# Reading a helical surface: a nanobody on an AraC/XylS-type domain

The most distinctive feature of this site is a tyrosine. It belongs to the target, the HTH araC/xylS-type domain-containing protein from Flavobacterium, and it offers a binder a broad aromatic ring beside polar neighbors. Farther along the surface lie isoleucines, then an arginine whose positive charge invites an acidic partner. Domains of this family are best known for binding DNA, and the sequence here may be one domain of the protein.

The binder is a nanobody, which meets its target mainly through three loops, CDR1, CDR2 and CDR3. Everything below, structures and outcomes alike, is computed: each result is a predicted change in binding, and no experiment stands behind it. Residues are numbered sequentially along each chain shown, not by an antibody scheme.

Target sequence: MRKLQNYSAKMIDRLLLFTKYKNKIIQTSIKNTLQTLNSFDEQKKQEYLLTLDQVVVAEKIFLNRNLVIRDLSKKTSIPVHQLSILINTQYNLRFQDYINIKRVSYFIDNVDNLNWKKLTIEGMAWHSGFKSRTTCFRAFLKHTGKSPSDYFKFIKDRSQE

Starting nanobody: QVQLVESGGGSVQAGGSLRLSCAASGSTVSRYTIGWFRQAPGKEREGVAALVPVLNLAYYADSVKGRFTVSLDNAKNTVYLQMNSLKPEDTALYYCAATKRVILDGIEPEDFDYWGQGTQVTVSA

Here is the predicted structure of the unmutated complex.
Amino acid sequence: MRKLQNYSAKMIDRLLLFTKYKNKIIQTSIKNTLQTLNSFDEQKKQEYLLTLDQVVVAEKIFLNRNLVIRDLSKKTSIPVHQLSILINTQYNLRFQDYINIKRVSYFIDNVDNLNWKKLTIEGMAWHSGFKSRTTCFRAFLKHTGKSPSDYFKFIKDRSQE
Amino acid sequence: QVQLVESGGGSVQAGGSLRLSCAASGSTVSRYTIGWFRQAPGKEREGVAALVPVLNLAYYADSVKGRFTVSLDNAKNTVYLQMNSLKPEDTALYYCAATKRVILDGIEPEDFDYWGQGTQVTVSA
């Protein structure tokens, strides 16, 4: 009886020690991972944002009608998953909305361009990187609250005031 | 909900410079269009500058073009208004404001949803 109870107490002690050791290893690994992610996030995030800005804004990659996130990943050397996370955490956008906002801005900036004088709304959408008038209209409504035609009527009326 | 706190106001002689800060909390500031506004005594609040981070675009009222610059520090979640060559007519209470909409065509107070409490700028002759 005494030996059996003593054996059980030693086994319980070994289990408790193993459990504490295992918990410490797990907590240390979690802490190290969080610290690595934290420092990586800020420094690498700034580098990624500069690279993203150069490719998308300065090089106007958004004009590519067939652009997919994999193409941006290749151009930037940023993995697809990290691009999605970067755009979402920085701007609260999915990839397609991020690109379509730039296409809308480009359309607005170029509507009075002499090279666009004879273009229809569909032609202007095409030259802004949209595949169709429908996708352009949806992007305008989503990001400005107006269709292209309504947007330019609104701007014309506002500027005459 | 984003919360905005302005700082960096003060008194300066004409020709001087100030840098205002708009510190954001509760959300990432780059998710918003950020506007700077000012209100002089007895006048209406007027737009001064706007920043659209997703477009890397800043634009300014004609009265401040060439003298004022907006910028963003993502690490500090803060927008700055650098004010150079200050004039007595720049004296006002300065506000930062935010909206989730992409604003491309003016700096109107009614377009902005979240407001700071303001910081005073006084420019003496």
């Amino acid at each position: 009886m005494r030996k059996l109870q003593n054996y059980s107490a030693k086994m319980i002690d070994r289990l408790l020690l193993f459990t504490k050791y295992k918990n410490k290893i797990i907590q240390t690994s979690i802490k190290n991972t969080l610290q690595t992610l934290n420092s990586f996030d800020e420094q690498k995030k700034q580098e990624y944002l500069l690279t993203l800005d150069q490719v998308v804004v300065a090089e106007k990659i958004f004009l590519n009608r067939n652009l997919v996130i994999r193409d941006l990943s290749k151009k930037t050397s940023i993995p697809v998953h990290q691009l999605s996370i970067l755009i979402n955490t920085q701007y609260n956008l999915r990839f397609q909305d991020y690109i379509n906002i730039k296409r809308v801005s480009y359309f607005i900036d170029n509507v009075d361009n002499l090279n666009w004088k004879k273009l229809t709304i569909e032609g202007m959408a095409w030259h802004s990187g949209f595949k169709s008038r429908t996708t352009c209209f949806r992007a305008f409504l989503k990001h400005t609250g107006k269709s292209p035609s309504d947007y330019f009527k609104f701007i014309k009326d506002r500027s005459q005031e | 909900q984003v919360q905005l706190v302005e700082s960096g106001g003060g008194s300066v002689q004409a020709g001087g410079s100030l840098r205002l800060s708009c510190a954001a909390s509760g959300s990432t500031v780059s998710r918003y269009t950020i506007g700077w506004f000012r209100q002089a005594p007895g006048k209406e609040r007027e737009g001064v500058a706007a920043l659209v981070p997703v477009l890397n675009l800043a634009y300014y009222a004609d009265s401040v073009k060439g003298r004022f610059t907006v910028s963003l520090d993502n690490a500090k979640n803060t927008v700055y208004l650098q004010m150079n060559s200050l004039k007595p007519e720049d004296t006002a209470l300065y506000y930062c404001a935010a909206t989730k909409r992409v604003i491309l065509d003016g700096i109107e107070p009614e377009d902005f949803d979240y407001w700071g409490q303001g910081t005073q700028v006084t420019v003496s002759a």

The tyrosine is Tyr91, and the arginine is Arg158. In the starting model, the binder's CDR1 residues Ser30 and Arg31 and its CDR2 residue Val54 gather around Tyr91. Val54 and Leu55 also reach target Ile101, while the CDR3 acids Asp105 and Glu108 both form salt bridges with Arg158. Each design below is compared with the best design so far, which at first is this one.

## CDR1 and CDR2 around Tyr91

The first design makes four changes: Ser30 to Glu, Val54 to Leu, Asn56 to Ile and Asp105 to Gly. Ser30 hydrogen-bonds to Gln90, both its side chain and its backbone, and rests against Tyr91. Val54 sits among Tyr91, Tyr98 and Ile101, Asn56 lightly meets Asp53, and Asp105 holds Arg158 while touching Ile155. The result is a large predicted loss, so the starting design stays in place. The model finds no reliable placement for the new side chains. Removing the acid at 105 gives up a charge partner for Arg158, which may contribute, but four simultaneous changes cannot be separated.

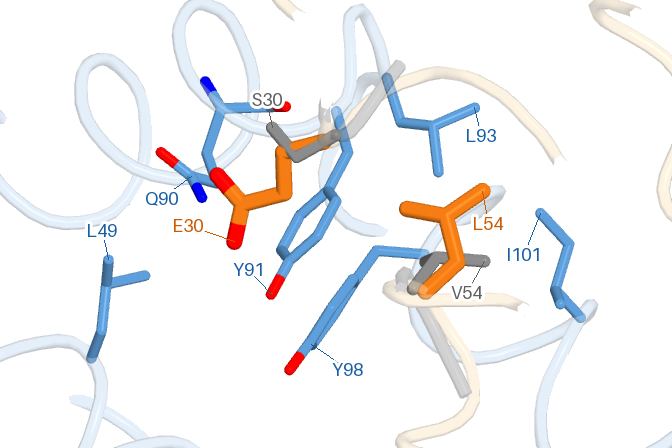
Close-up of Val54 to Leu and Ser30 to Glu, the variant laid onto the earlier design's pose, with old side chains gray, new ones orange and target residues, including Gln90, Tyr91 and Ile101, blue. These views use one predicted model apiece and draw its polar contacts as dashes; the text counts only contacts that most of the models share.

The next design changes only Pro53 to Trp. Pro53 is in CDR2, where it has just a light contact with Tyr91. This single change is predicted to be strongly harmful and is not kept. No dependable contacts can be read for Trp53. Its much larger side chain may be hard to accommodate here, though the slight contact of the old proline does not explain so large an effect.

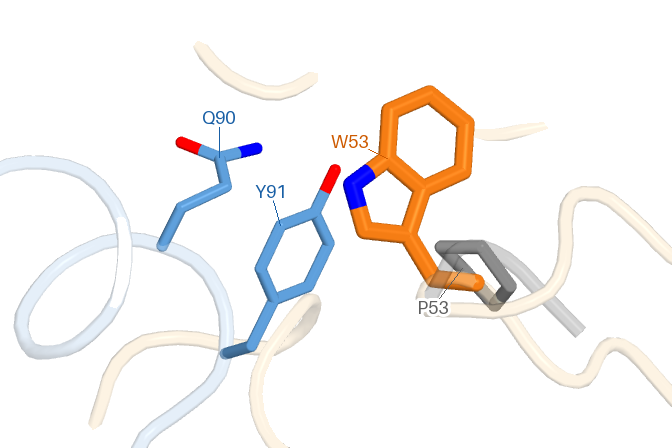
Close-up of Pro53 to Trp beside target residues Gln90 and Tyr91.

Asn56, also in CDR2, is changed to Gly in the following design. In the best design so far, the asparagine only grazes target Asp53. The change brings a plain predicted loss, and Asn56 remains. The model gives no trustworthy position for Gly56. Glycine has no polar side chain to offer the aspartate, which is a possible reason, if a modest one given how light the original contact is.

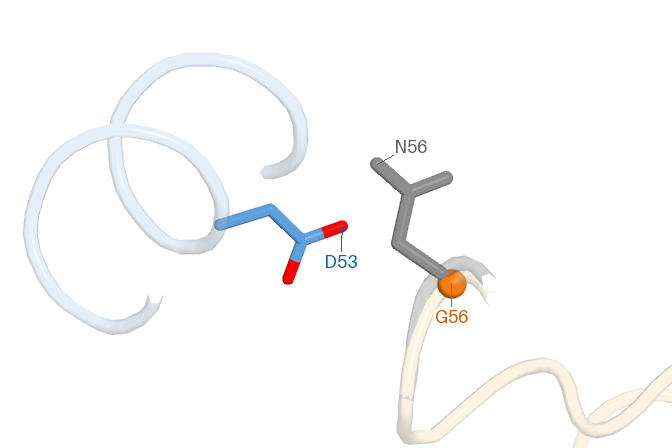
Close-up of Asn56 to Gly near target residue Asp53.

Pro53 is changed again, this time to Leu, a greasy side chain without an aromatic ring. The proline being replaced still makes only its light contact with Tyr91. Again there is a large predicted loss, and the proline is retained. Leu53 has no confidently modelled contacts either. Leucine, like tryptophan, is bulkier than proline, so size may matter, but the contacts alone leave the result largely unexplained.

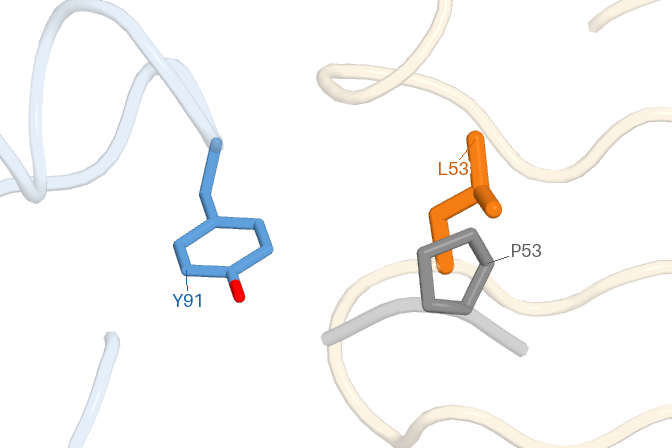
Close-up of Pro53 to Leu near target residue Tyr91.

Attention moves to CDR1, where Arg31 becomes His. The arginine side chain hydrogen-bonds to the backbone of target Thr89 and lies against Tyr91 and Asn92. The change gives a large predicted gain, and His31 is carried forward. Histidine keeps all of those contacts. Elsewhere, Asp105 comes to rest against Tyr151, while Ser30 loses its packing against Gln90. An aromatic ring in place of a long charged chain may suit the neighborhood of Tyr91, although the nearly unchanged contacts do not account for the size of the gain.

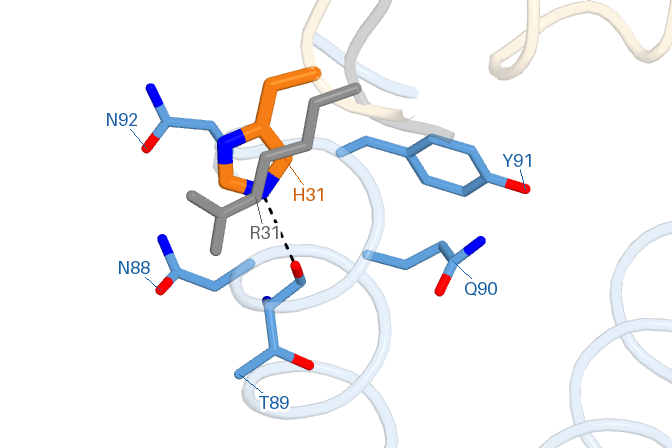
Close-up of Arg31 to His among target residues Thr89, Tyr91 and Asn92.

## CDR3 between Arg158 and Ile101

With His31 in place, Glu108 in CDR3 is changed to Lys. The glutamate lies against Arg158 and forms a salt bridge with it, so the change reverses the charge facing a positive target residue. It is nevertheless predicted to be harmless, with binding expected to stay about the same. The best design so far still carries Glu108. Lys108 leaves Arg158 and has only a faint contact with Phe154. Asp105 remains available as an acidic partner for the arginine, which may soften the loss of the salt bridge.

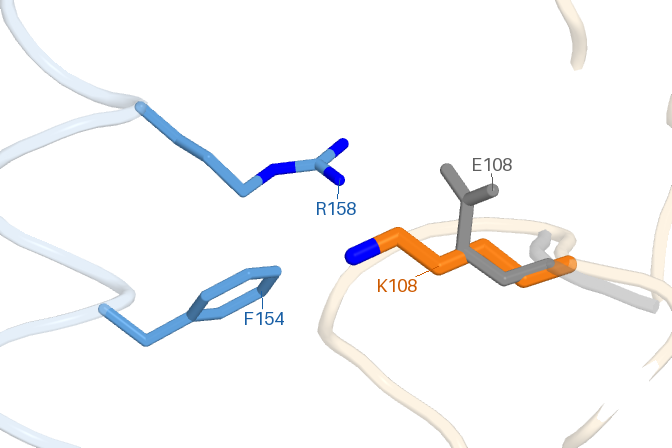
Close-up of Glu108 to Lys near target residues Phe154 and Arg158.

Ile103, near the middle of CDR3, is then changed to Phe. The isoleucine has no steady contact with the target. This is a plain predicted gain, and Phe103 joins His31 in the best design so far. The binder shifts, and the new ring lies against Ile101, Val104, Ser105, Ile108, His143 and Thr144. Asp105 also gains packing against Arg158. In exchange, Leu55 loses contact with Lys102, and Val102 loses both its packing against His143 and a backbone-to-backbone hydrogen bond there. The larger aromatic side chain probably fills a largely greasy patch that isoleucine leaves unused.

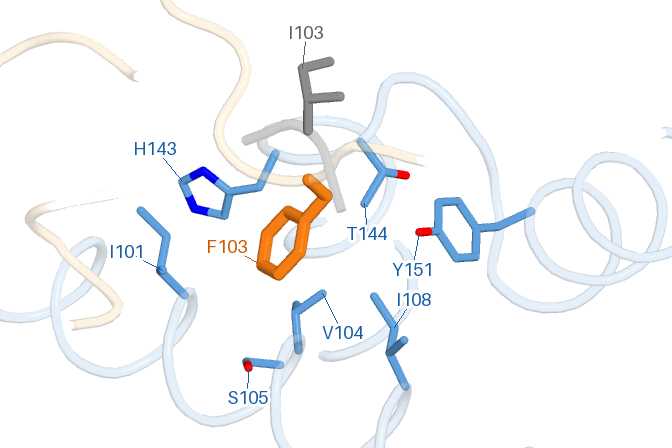
Close-up of Ile103 to Phe among target residues Ile101, Ile108, His143 and Thr144.

## The greasy patch under CDR2 and CDR3

Back in CDR2, Val54 is changed to Ile. Valine lies against Tyr91, Tyr98 and Ile101, while its backbone hydrogen-bonds to Lys102. The slightly larger side chain brings a plain predicted loss, so Val54 stays. Ile54 keeps every one of those contacts and even adds Leu93. However, Leu55 and Val102 both lose their packing against Ile101. The extra bulk may be crowding its neighbors, costing more than it adds.

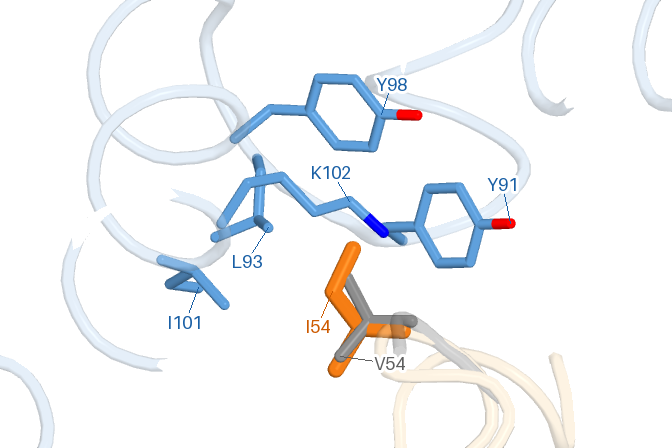
Close-up of Val54 to Ile among target residues Tyr91, Leu93, Tyr98 and Ile101.

Another design combines four changes: Ser30 to Thr, Asn56 to Tyr, Phe103 to Val and Asp105 to Glu. Ser30 hydrogen-bonds to the backbone of Gln90, and Asn56 now hydrogen-bonds to Asp53. Phe103 fills its patch around Ile101 and Ile108, while Asp105 touches Ile155 and holds Arg158 by a salt bridge and a backbone hydrogen bond. The combination is predicted to be strongly harmful and is set aside. Thr30 keeps its bond and Tyr56 still lies against Asp53, but Val103 has no steady target contact. Glu105 loses Arg158, keeping only a backbone hydrogen bond to Tyr151. The binder shifts, Leu104 gains Ile108, and Asn74 loses its hydrogen bond to Gln90. The smaller valine may leave the patch underfilled, but the four effects remain tangled.

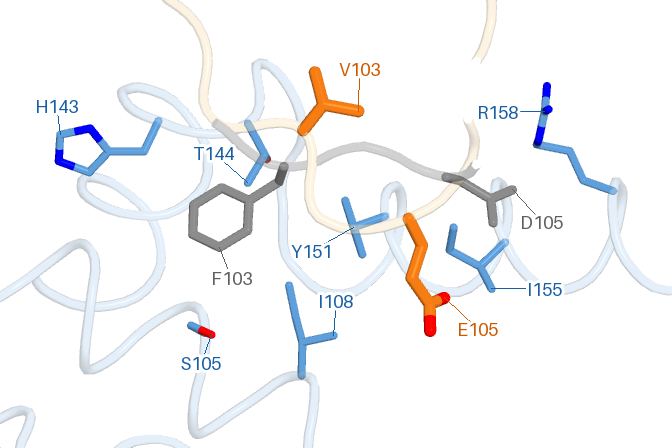
Close-up of Phe103 to Val and Asp105 to Glu near target residues Ile108, His143, Tyr151 and Arg158.

The same four positions are changed differently in the next design: Ser30 to His, Asn56 to Ala, Phe103 to Glu and Asp105 to Val. The old contacts are those just described, from Gln90 and Asp53 to the Phe103 patch and Arg158. This too is a large predicted loss, and the best design so far is unchanged. No reliable contacts emerge for the four new residues. A charged glutamate is poorly matched to a mostly greasy patch, and valine cannot pair with Arg158, but neither can be singled out as the cause.

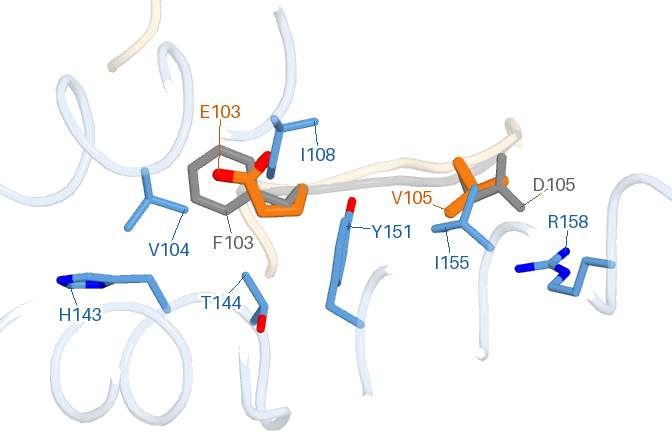
Close-up of Phe103 to Glu and Asp105 to Val, the variant laid onto the earlier design's pose, near target residues Val104, Ile108, His143 and Arg158.

Val54 is tested alone once more, now changed to Asp. The valine's surroundings are still Tyr91, Tyr98 and Ile101, with its backbone bonded to Lys102. A large predicted loss follows, and valine stays. The model cannot place Asp54 with confidence. Putting a negative charge among tyrosine rings and an isoleucine is a likely reason, even with positively charged Lys102 nearby.

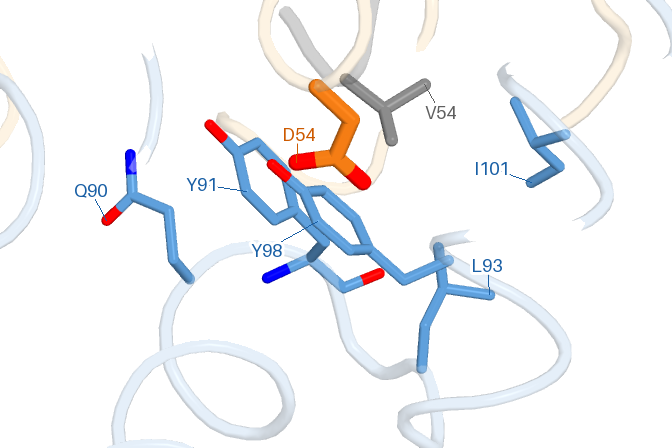
Close-up of Val54 to Asp, the variant laid onto the earlier design's pose, among target residues Tyr91, Tyr98 and Ile101.

Phe103 to Val now appears on its own, against the full set of phenylalanine contacts, from Ile101 to Thr144. Alone, it is predicted to be strongly harmful, and Phe103 is kept. Val103 has no steady contact with the target. The binder shifts, Leu55 regains Lys102, and Val102 recovers its packing and backbone hydrogen bond with His143, while Asp105 loses its packing against Arg158. These recovered contacts do not offset the loss in the prediction. Valine is probably too small to replace the ring.

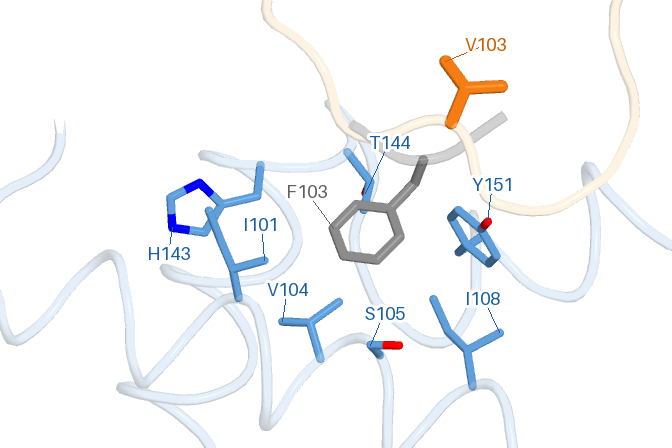
Close-up of Phe103 to Val among target residues Ile101, Ile108, His143 and Thr144.

## Three loops on one surface

A CDR1-centered design changes Thr28 to His, Ser30 to Thr, His31 to Tyr and Pro53 to Trp. Thr28 only brushes Thr89, and Ser30 bonds to the backbone of Gln90. His31 bonds to the backbone of Thr89 and lies against Tyr91 and Asn92, while Pro53 lightly meets Tyr91. Together the changes give a large predicted loss, and none is carried forward. The new side chains have no dependable placement. Pro53 to Trp was strongly harmful alone in the starting design, so it may weigh heavily here, but the other three changes are not isolated.

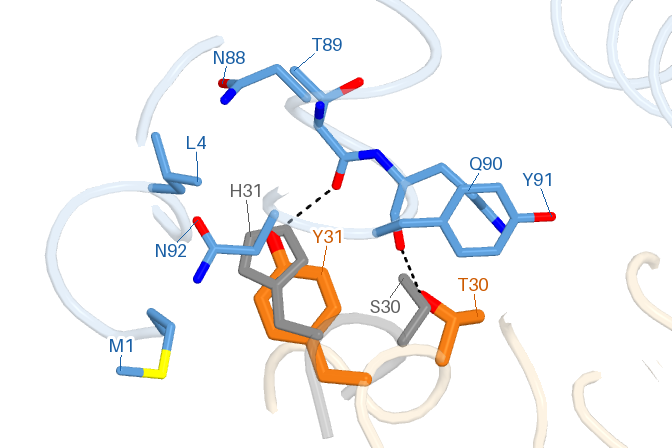
Close-up of His31 to Tyr and Ser30 to Thr near target residues Thr89, Gln90, Tyr91 and Asn92.

Phe103 is next changed to Asn, a smaller, polar residue facing the same patch of Ile101, Val104, Ser105, Ile108, His143 and Thr144. The single change is predicted to be strongly harmful, and phenylalanine remains. No confident contacts are found for Asn103. It offers neither the size nor the greasy character of the ring it replaces, a plausible explanation.

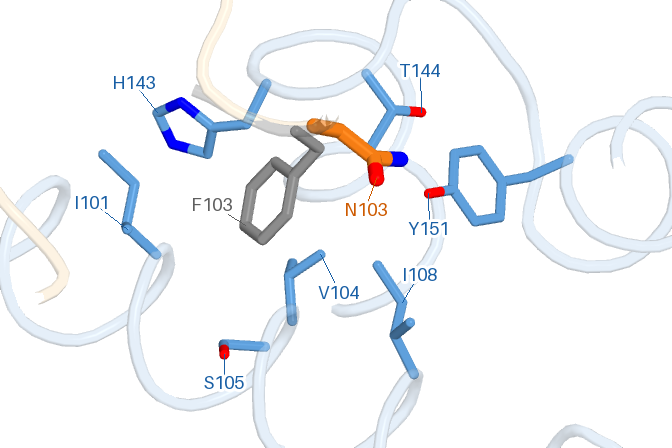
Close-up of Phe103 to Asn, the variant laid onto the earlier design's pose, among target residues Ile101, Ile108, His143 and Thr144.

Four changes then span CDR1 and CDR2: Ser30 to Gly, His31 to Asn, Pro53 to Ala and Asn56 to Arg. The residues replaced hold the backbones of Gln90 and Thr89, lie near Tyr91 and hydrogen-bond to Asp53. The outcome is a large predicted loss, and the best design so far stands. The binder now sits differently on the target. Gly30, Asn31 and Ala53 have no steady contacts, while Arg56 lies against Ile108 and forms a salt bridge with Asp109. Arginine's attraction to an acid may help favor the new placement, but the separate contributions are unknown.

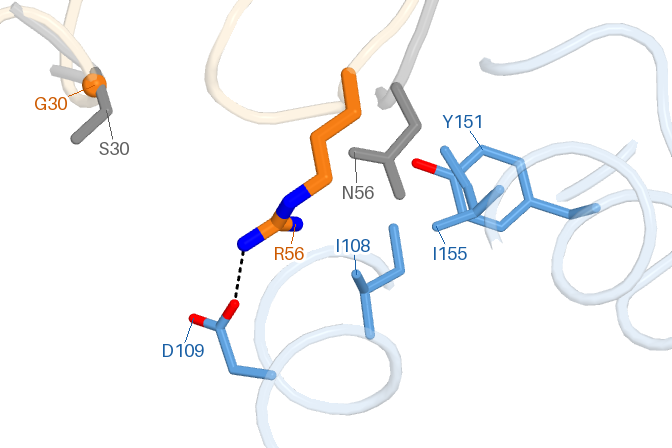
Close-up of Asn56 to Arg and Ser30 to Gly, the old binder laid onto the new pose, near target residues Ile108, Asp109 and Tyr151.

Another design changes Thr28 to Gln, Leu55 to Pro, Val102 to Leu and Phe103 to Leu. Thr28 has its slight contact with Thr89, Leu55 and Val102 both lie against Ile101, and Phe103 covers the wider patch around it. The set is predicted to be strongly harmful and is not adopted. None of the new residues has a reliable placement. Leucine at 103 is greasy but lacks an aromatic ring, which may be part of the problem; the combination does not settle it.

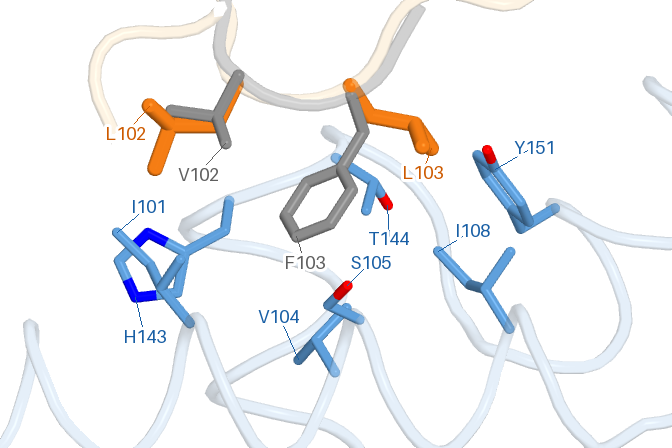
Close-up of Phe103 to Leu and Val102 to Leu, the variant laid onto the earlier design's pose, near target residues Ile101, Ile108 and His143.

The following design changes His31 to Arg, Val54 to Ile, Phe103 to Ile and Asp105 to Pro. The first and third restore starting residues. The contacts at stake are those of His31 with Thr89 and Tyr91, Val54 with Tyr98 and Ile101, Phe103 with its patch, and Asp105 with Arg158. There is a large predicted loss, and all four old residues stay. The new ones cannot be placed with confidence. Proline also lacks the negative charge that pairs with Arg158, one possible contributor among four.

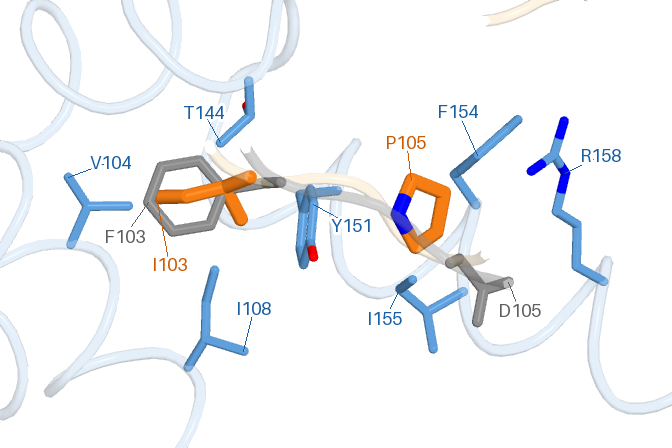
Close-up of Phe103 to Ile and Asp105 to Pro near target residues Ile108, Tyr151, Ile155 and Arg158.

One more combination changes His31 to Tyr, Val102 to Leu, Asp105 to Gly and Glu108 to Lys. His31 holds the backbone of Thr89 beside Tyr91, and Val102 lies against Ile101. Asp105 grips Arg158, which Glu108 now only grazes. The design brings a plain predicted gain, and all four changes are carried forward. Tyr31 keeps the bond to Thr89 and spreads over Thr89, Gln90, Tyr91 and Asn92. Leu102 still meets Ile101, while Gly105 has only light contacts. Lys108 bonds to the backbone of Arg158 and forms a salt bridge with Glu161, despite the nearby like charge of Arg158. Leu55 regains Lys102, Asn74 bonds to Gln46, and Phe103 adds a backbone hydrogen bond to Tyr151. The new salt bridge may compensate for the one lost at 105, but the gain belongs to the set.

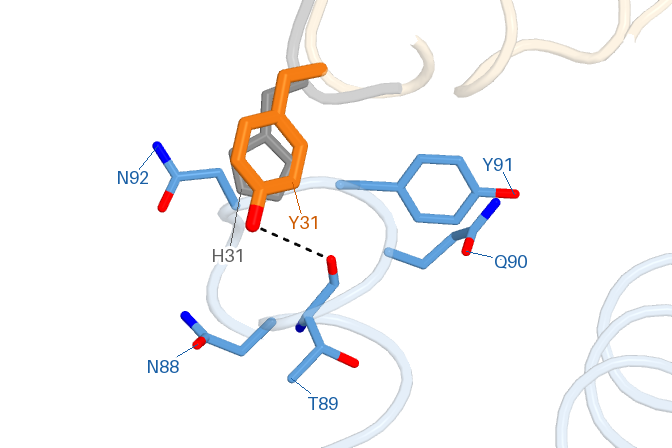
Close-up of His31 to Tyr among target residues Thr89, Gln90, Tyr91 and Asn92.

This last design is the best overall, with a large predicted gain over the starting nanobody and a confidently modelled interface. It carries Tyr31, Leu102, Phe103, Gly105 and Lys108. In its model, Asp111 also forms a salt bridge with Arg158, so the arginine still has an acidic partner.

Final nanobody: QVQLVESGGGSVQAGGSLRLSCAASGSTVSYYTIGWFRQAPGKEREGVAALVPVLNLAYYADSVKGRFTVSLDNAKNTVYLQMNSLKPEDTALYYCAATKRLFLGGIKPEDFDYWGQGTQVTVSA

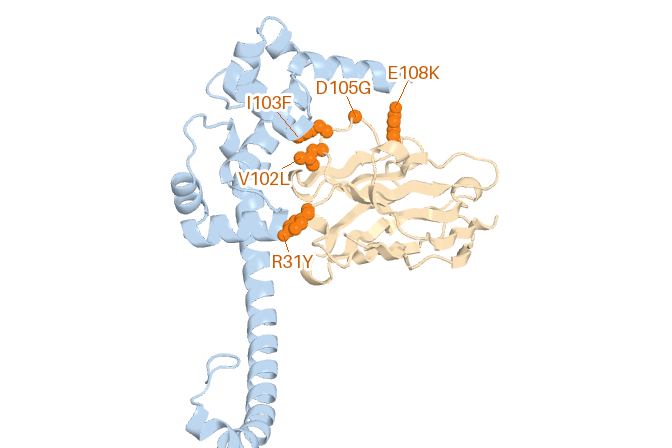
The whole final complex, with the target pale blue, the binder pale orange and the side chains that differ from the start shown as orange spheres.

## What this target wants from a binder

The clearest preference is at binder position 103, where the predictions favor a large aromatic side chain against Ile101, Ile108, His143 and Thr144. Phenylalanine improves on isoleucine, and valine or asparagine alone is strongly harmful. Leucine and glutamate fare badly too, though only in combinations.

Position 54 favors valine, compact and greasy, beside Tyr91, Tyr98 and Ile101. Isoleucine costs something and aspartate much more, so both added bulk and charge are best avoided. At position 31, an aromatic residue that can also bond to the backbone of Thr89 looks favorable. Histidine earns this alone; tyrosine appears in one improved combination and one harmful one, so its own effect is open.

The predictions favor keeping Pro53, since tryptophan and leucine are each strongly harmful, even though its contacts do not show why. Asn56 is also worth keeping near Asp53: glycine alone is harmful, and other replacements appear only in losing combinations. Ser30, with its bonds to Gln90, was never changed alone, so keeping it is the cautious choice.

Around Arg158, the lesson is about balance rather than one required residue. Lysine at 108 is harmless alone in an earlier background and part of a later improvement, where it meets Glu161. Glycine at 105 appears in both a losing and a winning combination, so the aspartate is not strictly required. What the final model suggests is an acid somewhere within reach of Arg158, here Asp111, and a positive side chain for Glu161.